# Shaping a minibinder against a bacterial cupin

A leucine sits on one strand of our target, offering a binder both a greasy side chain and a backbone available for hydrogen bonds. Around it lie other strands and loops carrying prolines, aromatic rings and charges. The target is a bacterial cupin type-2 domain-containing protein, and our binder is a helical miniprotein of 84 residues.

Here is the target: MNKQNLFHNIPGSLPAELLQTLAGNAQVRIERIVSRGHSSPEDFWYDQEQHEFVLLVQGEAELEFQNPAERLRLLAGDWLVIPARRRHRVVRTDMHQDTVWLAVFY

And here is the starting binder: GEEFMKQLVKEFFELVEAKDLDSSEEAMELAEEFLESKGVLKAFMADEKLMVKFYHLATMFYRKVKQGQKGLTAEKGYELLIKN

Computed backbone of the complex, before any changes:
């Protein structure tokens, strides 16, 4: 068995968010996401086919949802399920440390 | 020009779609290889804002392929690339 760590193997240069598949099958995808002050492009909304369980492991972030409008601040340990087709964007991420997320798409 | 850039973005999206990538880092590496194959990597690298936007585009196309992002098309990708 090979143990791995969410905080290891993060590149020193991160021009955009780093997304990495950790595990999965035909129905489920588990990803690590690393943000370094990155945010969604202006007026761009994610609109995904799958549900997303997302846990913020380190750092902080602010999410914005549409229909109905809502903003949520996430701190380490916070998690939520973003339902499929629920439009959302990342308003900001921590400017002082990497934000590390664990996401499960199902 | 505009037609060249639109075609470039379309071809890159199709390339990402055809590959079975496991990370956005691989998509960014693919972007560099692609731009080199088109003879424009040096020009993109000389324009730091443009190159960073293309890395973002690579990450977004990776998301589209892996997560089924609705509304992210090659045309939308081009619009995001040229947006100031």
């Amino acid at each position: 068995m090979n143990k791995q760590n969410l905080f290891h193997n993060i590149p020193g240069s991160l021009p955009a968010e780093l997304l990495q598949t950790l595990a999965g099958n035909a129905q489920v995808r588990i990803e690590r996401i690393v943000s370094r002050g990155h945010s969604s492009p202006e007026d761009f909304w994610y609109d995904q086919e799958q549900h997303e369980f997302v846990l913020l492991v380190q750092g902080e972030a602010e999410l914005e949802f549409q229909n109905p409008a809502e903003r949520l601040r996430l701190l380490a340990g916070d998690w939520l399920v973003i339902p499929a087709r629920r439009r959302h964007r990342v308003v900001r991420t921590d400017m002082h440390q990497d934000t590390v997320w664990l996401a499960v798409f199902y | 020009g505009e037609e060249f850039m639109k075609q470039l973005v379309k071809e890159f999206f199709e390339l990402v779609e055809a590959k079975d990538l496991d990370s956005s880092e691989e998509a960014m590496e693919l972007a560099e290889e692609f731009l080199e194959s088109k003879g424009v990597l040096k020009a993109f690298m000389a324009d730091e804002k443009l190159m960073v936007k293309f890395y973002h585009l690579a990450t977004m196309f990776y998301r589209k392929v892996k997560q089924g992002q609705k509304g992210l098309t090659a045309e939308k990708g081009y619009e995001l690339l040229i947006k100031n």

Every structure and outcome we discuss is computed, with no experiment behind it. Each mutant is built on the best design so far, which we call the reference, and is compared with it.

## 1. Position 66

We begin with tyrosine in place of Lys66, which reaches from the binder's fourth helix to lie against the target's Arg29, despite their like charges. Under this mutation, predicted affinity for the target goes down.

Tyr66 hydrogen-bonds to Arg29 through its backbone but loses the packing. Perhaps lysine's flexible chain fits here well enough to outweigh the repulsion.

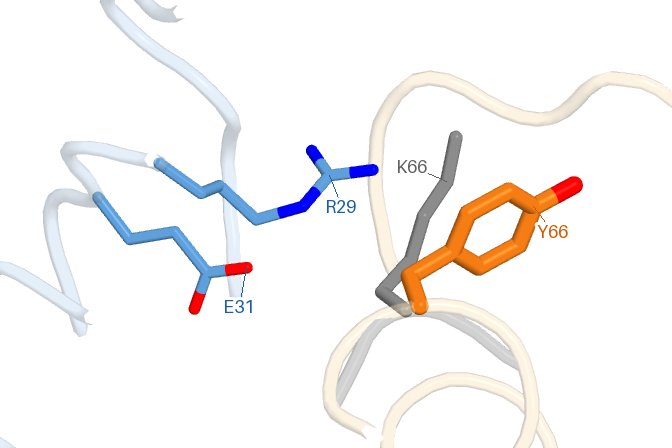
Tyrosine (orange) in place of Lys66 (gray), with the target's Arg29 and Glu31 in blue. Dashes in these pictures mark polar contacts in a single prediction; only those that persist from model to model count as bonds in the text.

## 2. Position 56

Next comes tryptophan in place of His56, a fourth-helix residue that hydrogen-bonds to the backbone of target Pro15 and touches Ala16. For this variant, the modelled affinity improves, and it becomes the reference.

The indole turns to another target loop, resting on Pro41 and Phe44. Covering those nonpolar rings probably repays the lost bond. Binder Arg63 also gains a salt bridge to target Glu31.

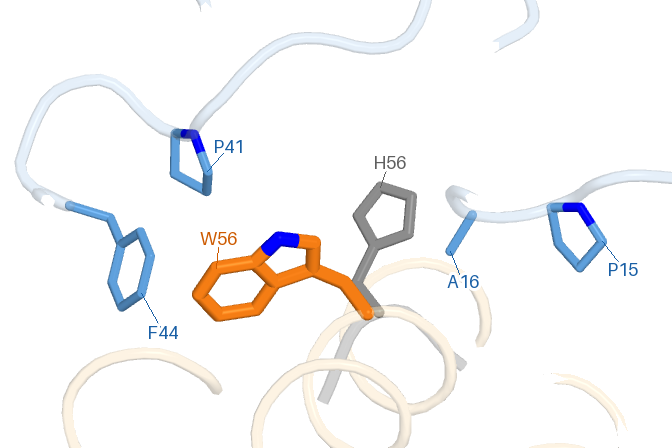
Tryptophan in place of His56, with target Pro15, Ala16, Pro41 and Phe44.

## 3. Position 24

Now consider arginine in place of Ser24. This second-helix serine hydrogen-bonds to the backbone of target Glu17 and Leu19, and pairs its own backbone with Leu19. As a result of the mutation, computed affinity decreases sharply.

Arginine keeps the Glu17 bond but loses both bonds to Leu19, and binder Asp22 and Ser23 let go of the same strand. The long side chain seems to prevent the backbones from approaching closely.

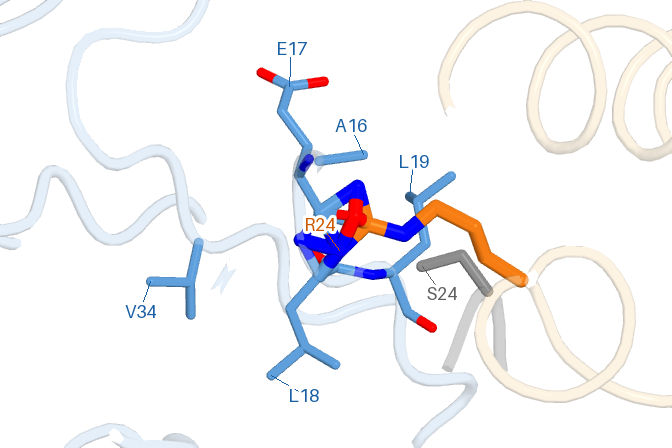
Arginine in place of Ser24, beside target Glu17, Leu18 and Leu19.

## 4. Positions 24 and 66

Here we have asparagine in place of Ser24, that strand-binding serine, and histidine in place of Lys66, which leans on target Arg29. Under these mutations, predicted affinity goes down steeply.

Asparagine preserves the side-chain hydrogen bonds but not the backbone pairing with target Leu19, while histidine finds no lasting contact. Even asparagine may be too large, although we cannot separate the two effects.

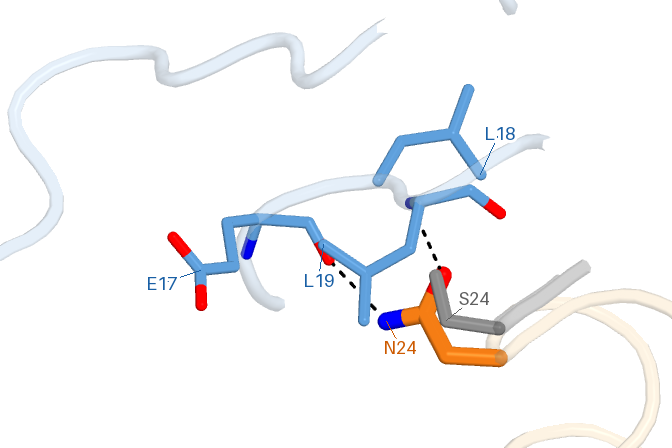
Asparagine in place of Ser24, beside target Glu17, Leu18 and Leu19.

## 5. Positions 22 and 66

This mutant has threonine in place of Asp22, a loop residue whose backbone pairs with target Thr21, and aspartate in place of Lys66, against target Arg29. For this variant, expected affinity declines.

Both contacts survive, but the new aspartate forms no salt bridge. Farther along, binder Gln69 and Lys70 lose their hydrogen bonds to target Asp47, so the cost may lie in a disturbed loop.

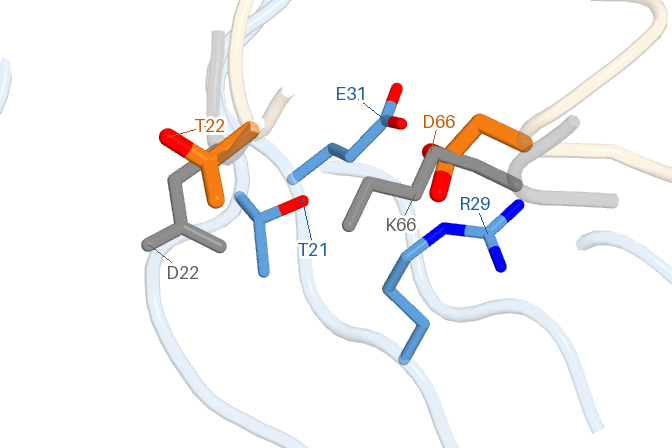
Threonine in place of Asp22 and aspartate in place of Lys66, with target Thr21, Arg29 and Glu31.

## 6. Positions 22 and 69

Take serine in place of Asp22, the partner of target Thr21, with tryptophan in place of Gln69. That loop glutamine hydrogen-bonds to the backbone of target Trp45 and Asp47. As a result of the pair, modelled affinity decreases.

Serine keeps the backbone pairing. Tryptophan spreads over target residues 44 to 47 without either hydrogen bond, and binder Lys70 releases Asp47. Packing appears to be a poor substitute for those polar links.

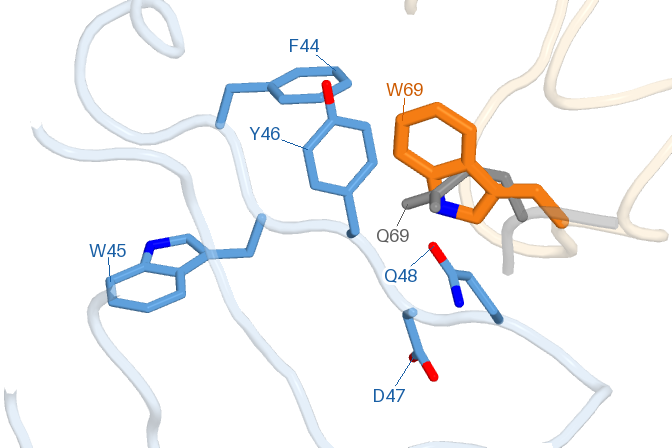
Tryptophan in place of Gln69, along the target loop from Phe44 to Gln48.

## 7. Position 69

What about valine in place of Gln69, changing only that backbone-binding glutamine? Under this mutation, computed affinity goes down.

Valine merely grazes target Asp47 and Gln48. It presumably lacks both the reach and the amide needed to engage this loop.

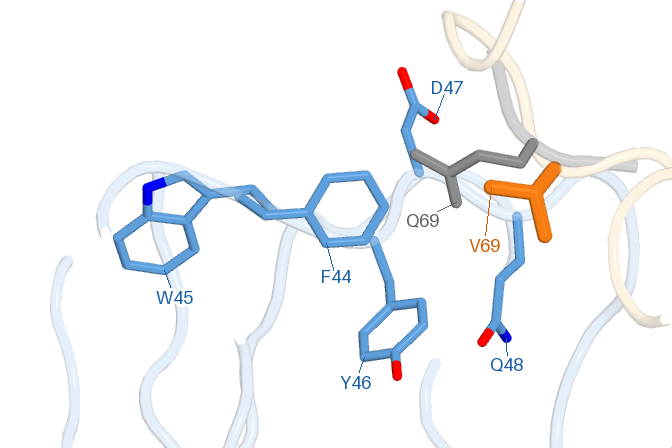
Valine in place of Gln69, along the target loop from Phe44 to Gln48.

## 8. Positions 60 and 70

Now we have glutamine in place of Met60 and isoleucine in place of Lys70. The methionine, on the fourth helix, touches target Phe44 and Tyr46. The loop lysine pairs backbones with target Asp47 and lies against the positive Arg85. For this variant, predicted affinity improves, and both mutations join the reference.

Gln60 stays on Phe44. Ile70 keeps the backbone bond and nestles among Asp47, Glu49 and Arg85. Better packing or relief of repulsion could help, but neither mutation can take sole credit.

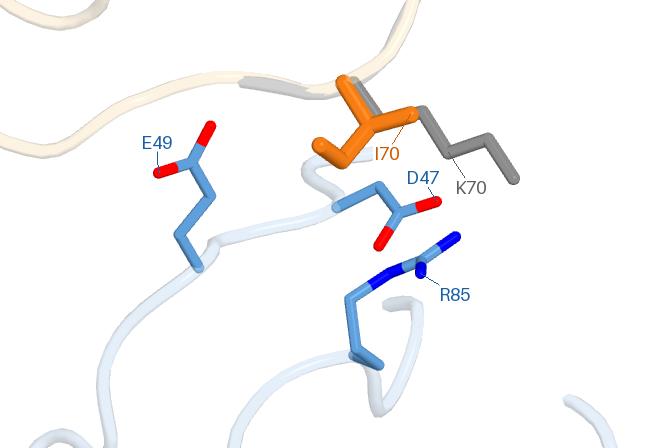
Isoleucine in place of Lys70, with target Asp47, Glu49 and Arg85.

## 9. Positions 17 and 28

Next is lysine in place of the binder's Glu17, a first-helix residue with no stable target contact, plus phenylalanine in place of Met28, which touches target Pro15 from the second helix. As a result, expected affinity decreases greatly.

Phenylalanine keeps Pro15 and adds Ala16, and the lysine stays clear of the target. The contacts do not explain this loss.

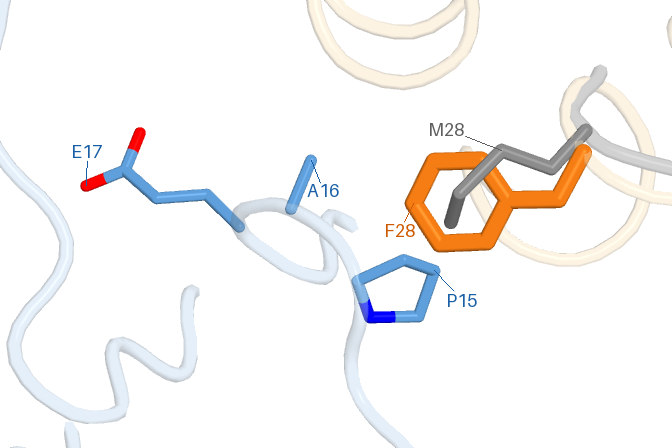
Phenylalanine in place of Met28, near target Pro15, Ala16 and Glu17.

## 10. Positions 56 and 80

Consider glutamine in place of Trp56 and tryptophan in place of Leu80, on the fifth helix. Both old residues touch target Phe44, and Trp56 also covers Pro41. Under these mutations, modelled affinity holds steady, so the reference stays.

Gln56 bonds to the backbone of target Pro15 and touches Ala16, while Trp80 takes over Pro41 and Phe44. Gains and losses may roughly cancel.

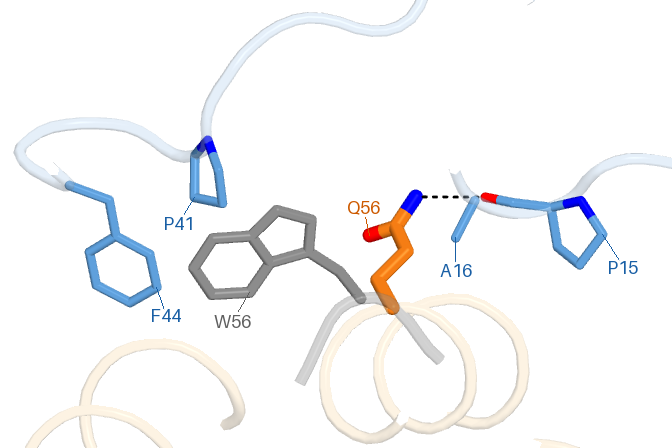
Glutamine in place of Trp56, with target Pro15, Ala16, Pro41 and Phe44.

## 11. Positions 56 and 70

Again we have glutamine in place of Trp56, which covers target Pro41 and Phe44, now with lysine in place of Ile70, which meets target Asp47, Glu49 and Arg85. For this variant, computed affinity is about level, and neither mutation is kept.

Gln56 touches target Ala16, and Lys70 adds a salt bridge to Glu49. That pairing suggests lysine is workable here, and cautions us against blaming its charge earlier.

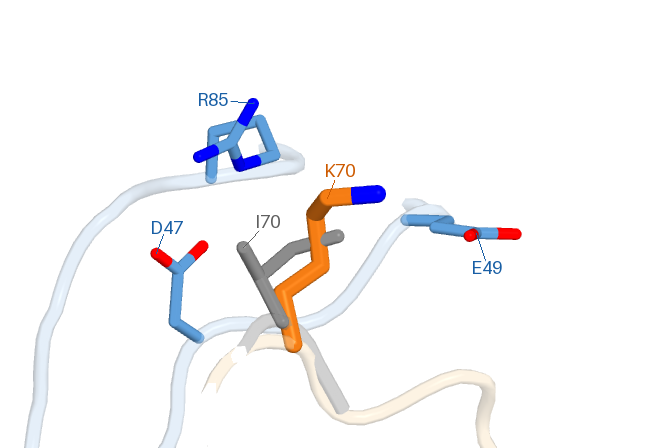
Lysine in place of Ile70, with target Asp47, Glu49 and Arg85.

## 12. Position 62

We turn to valine in place of Tyr62. From the fourth helix, this tyrosine lies on target Leu19 and hydrogen-bonds to Thr21. As a result of the mutation, predicted affinity decreases sharply.

Valine makes no persistent contact with the target. The strand here offers a nonpolar side chain beside a hydroxyl, and tyrosine probably suits it by matching both.

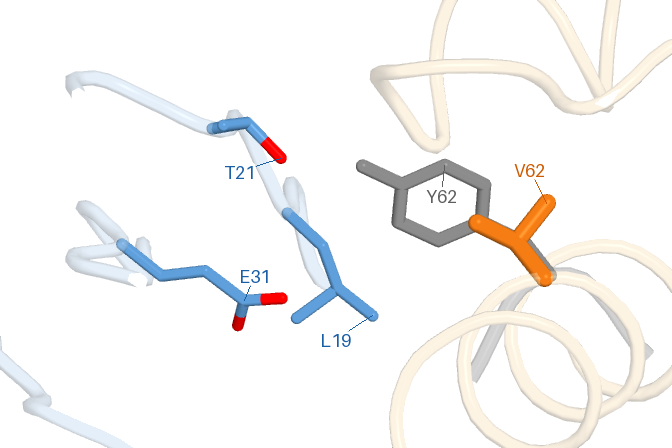
Valine in place of Tyr62, with target Leu19, Thr21 and Glu31.

## 13. Position 80

Here is isoleucine in place of Leu80, which rests against target Phe44. Under this mutation, expected affinity goes down a long way.

Isoleucine still touches Phe44, though binder Gln69 loses its bond to target Trp45. Branching near the backbone might unsettle the helix, but the contacts hardly account for so large a drop.

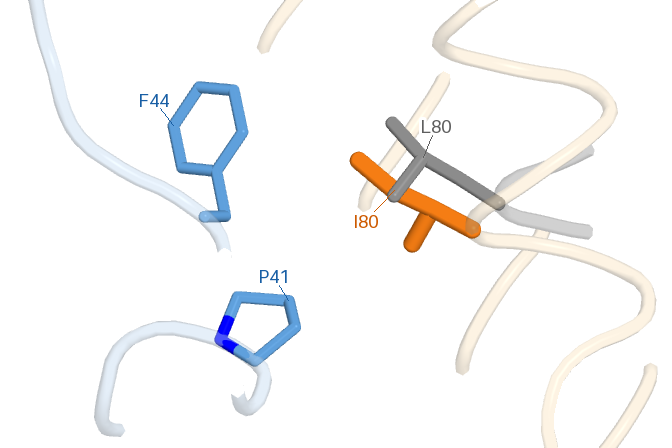
Isoleucine in place of Leu80, near target Pro41 and Phe44.

## 14. Positions 69 and 83

This mutant carries lysine in place of Gln69, which bonds to the backbone of target Trp45 and Asp47, and glycine in place of Lys83, which only brushes target Asp43. For this variant, modelled affinity declines steeply.

Lys69 bonds to target Gln48 but gives up both backbone bonds. That fits a preference for an amide at 69, although the glycine may share the blame.

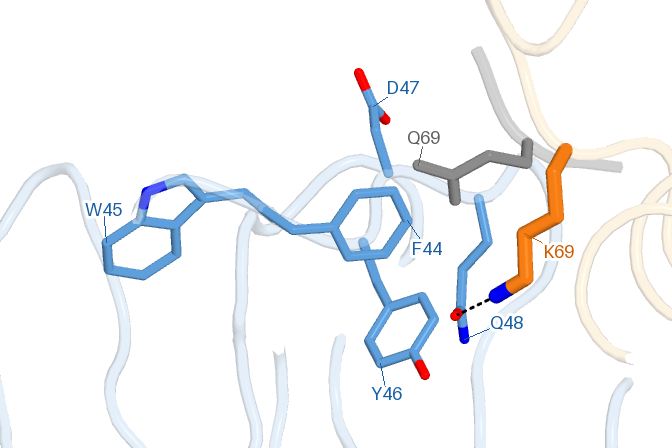
Lysine in place of Gln69, along the target loop from Phe44 to Gln48.

## 15. Positions 56 and 84

Now take glutamine in place of Trp56, the ring over target Pro41 and Phe44, with glutamine in place of Asn84, the terminal residue, which has no steady partner on the target. As a result, computed affinity increases, and both mutations enter the reference.

Gln56 bonds to the backbone of target Pro15 and, together with binder Thr59, touches Ala16. Binder Arg63 and Gln69 gain bonds to target Tyr46 and Gln48 respectively, though Gln69 loses Trp45. Gln84 stays off the interface. The rearranged bonds may help, but Gln56 brings no net gain in two other pairings, so we credit the combination.

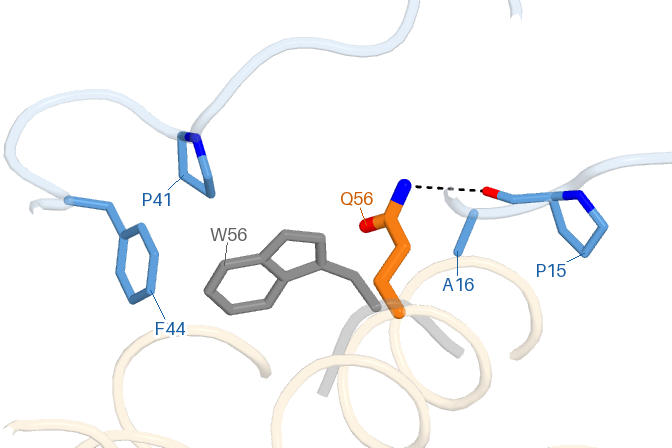
Glutamine in place of Trp56, shown with target Pro15, Ala16, Pro41 and Phe44.

## 16. Positions 25 and 60

Next we have glutamine in place of Glu25, which skims target Pro11 and Leu18 from the second helix, and methionine in place of Gln60, now only lightly touching target Phe44 and Tyr46. Under these mutations, predicted affinity holds steady, and the reference is unchanged.

Gln25 remains peripheral, while Met60 settles on target Pro41 and Phe44 and binder Leu80 leaves Pro41. One contact may simply replace another.

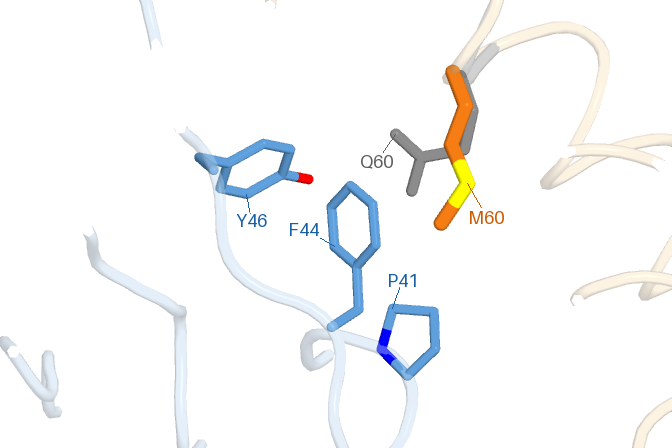
Methionine in place of Gln60, with target Pro41, Phe44 and Tyr46.

## 17. Positions 52 and 67

On the fourth helix, consider methionine in place of Val52, which touches target Pro15, and alanine in place of Gln67, which bonds to target Glu31 and lies on Phe105. For this variant, expected affinity declines greatly.

Both packing contacts remain, and Ala67 pairs its backbone with target Glu49. But the Glu31 bond disappears, and binder Arg63 loses its salt bridge to target Glu17 and its bond to Tyr46. Disruption of this polar network is a plausible cause, and either mutation could contribute.

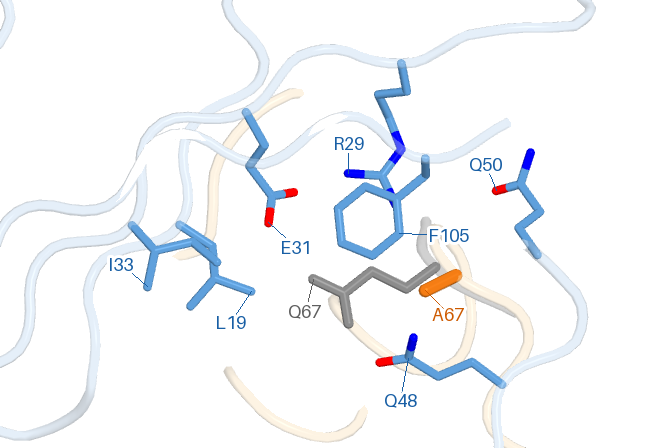
Alanine in place of Gln67, among target residues including Arg29, Glu31 and Phe105.

## What this target wants

The best design is mutant 15, whose predicted binding is far better than that of the start, with a confidently modelled interface. It carries glutamine in place of His56, Met60 and Asn84, and isoleucine in place of Lys70.

Its sequence is: GEEFMKQLVKEFFELVEAKDLDSSEEAMELAEEFLESKGVLKAFMADEKLMVKFYQLATQFYRKVKQGQIGLTAEKGYELLIKQ

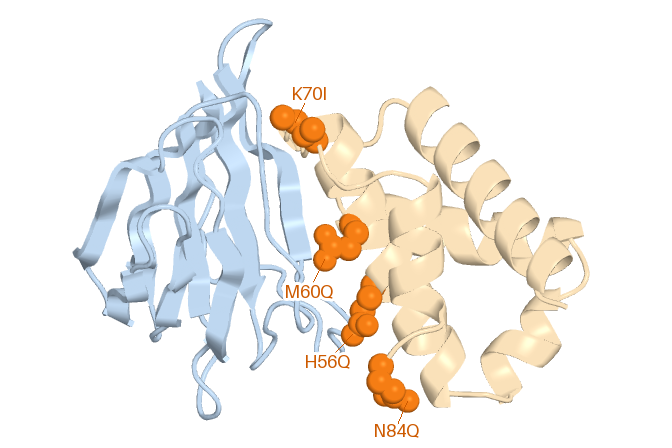
The whole final complex, with the target pale blue, the binder pale orange and side chains that differ from the start as orange spheres.

The predictions favor a close hold on the leucine we began with, target Leu19, and its strand. That means a small serine at binder position 24 to bond to the backbone, and a tyrosine at 62 to span Leu19 and Thr21.

They also favor long polar side chains through the middle of the interface: glutamine at 69 for the backbone of target Asp47 and, on less direct evidence, glutamine at 67 for Glu31. Binder Arg63 links target Glu17 and Tyr46, though it is never mutated. Lysine remains the preferred choice at 66, and leucine serves at 80. There seems to be more freedom at 56, with glutamine or tryptophan, at 60, with glutamine or methionine, and at 70, with isoleucine or lysine.

The predictions argue against bulk at 24, a short side chain at 62, losing the amide at 69 and isoleucine at 80. They also discourage removing a like charge on sight, since no mutant that replaces Lys66 matches its reference.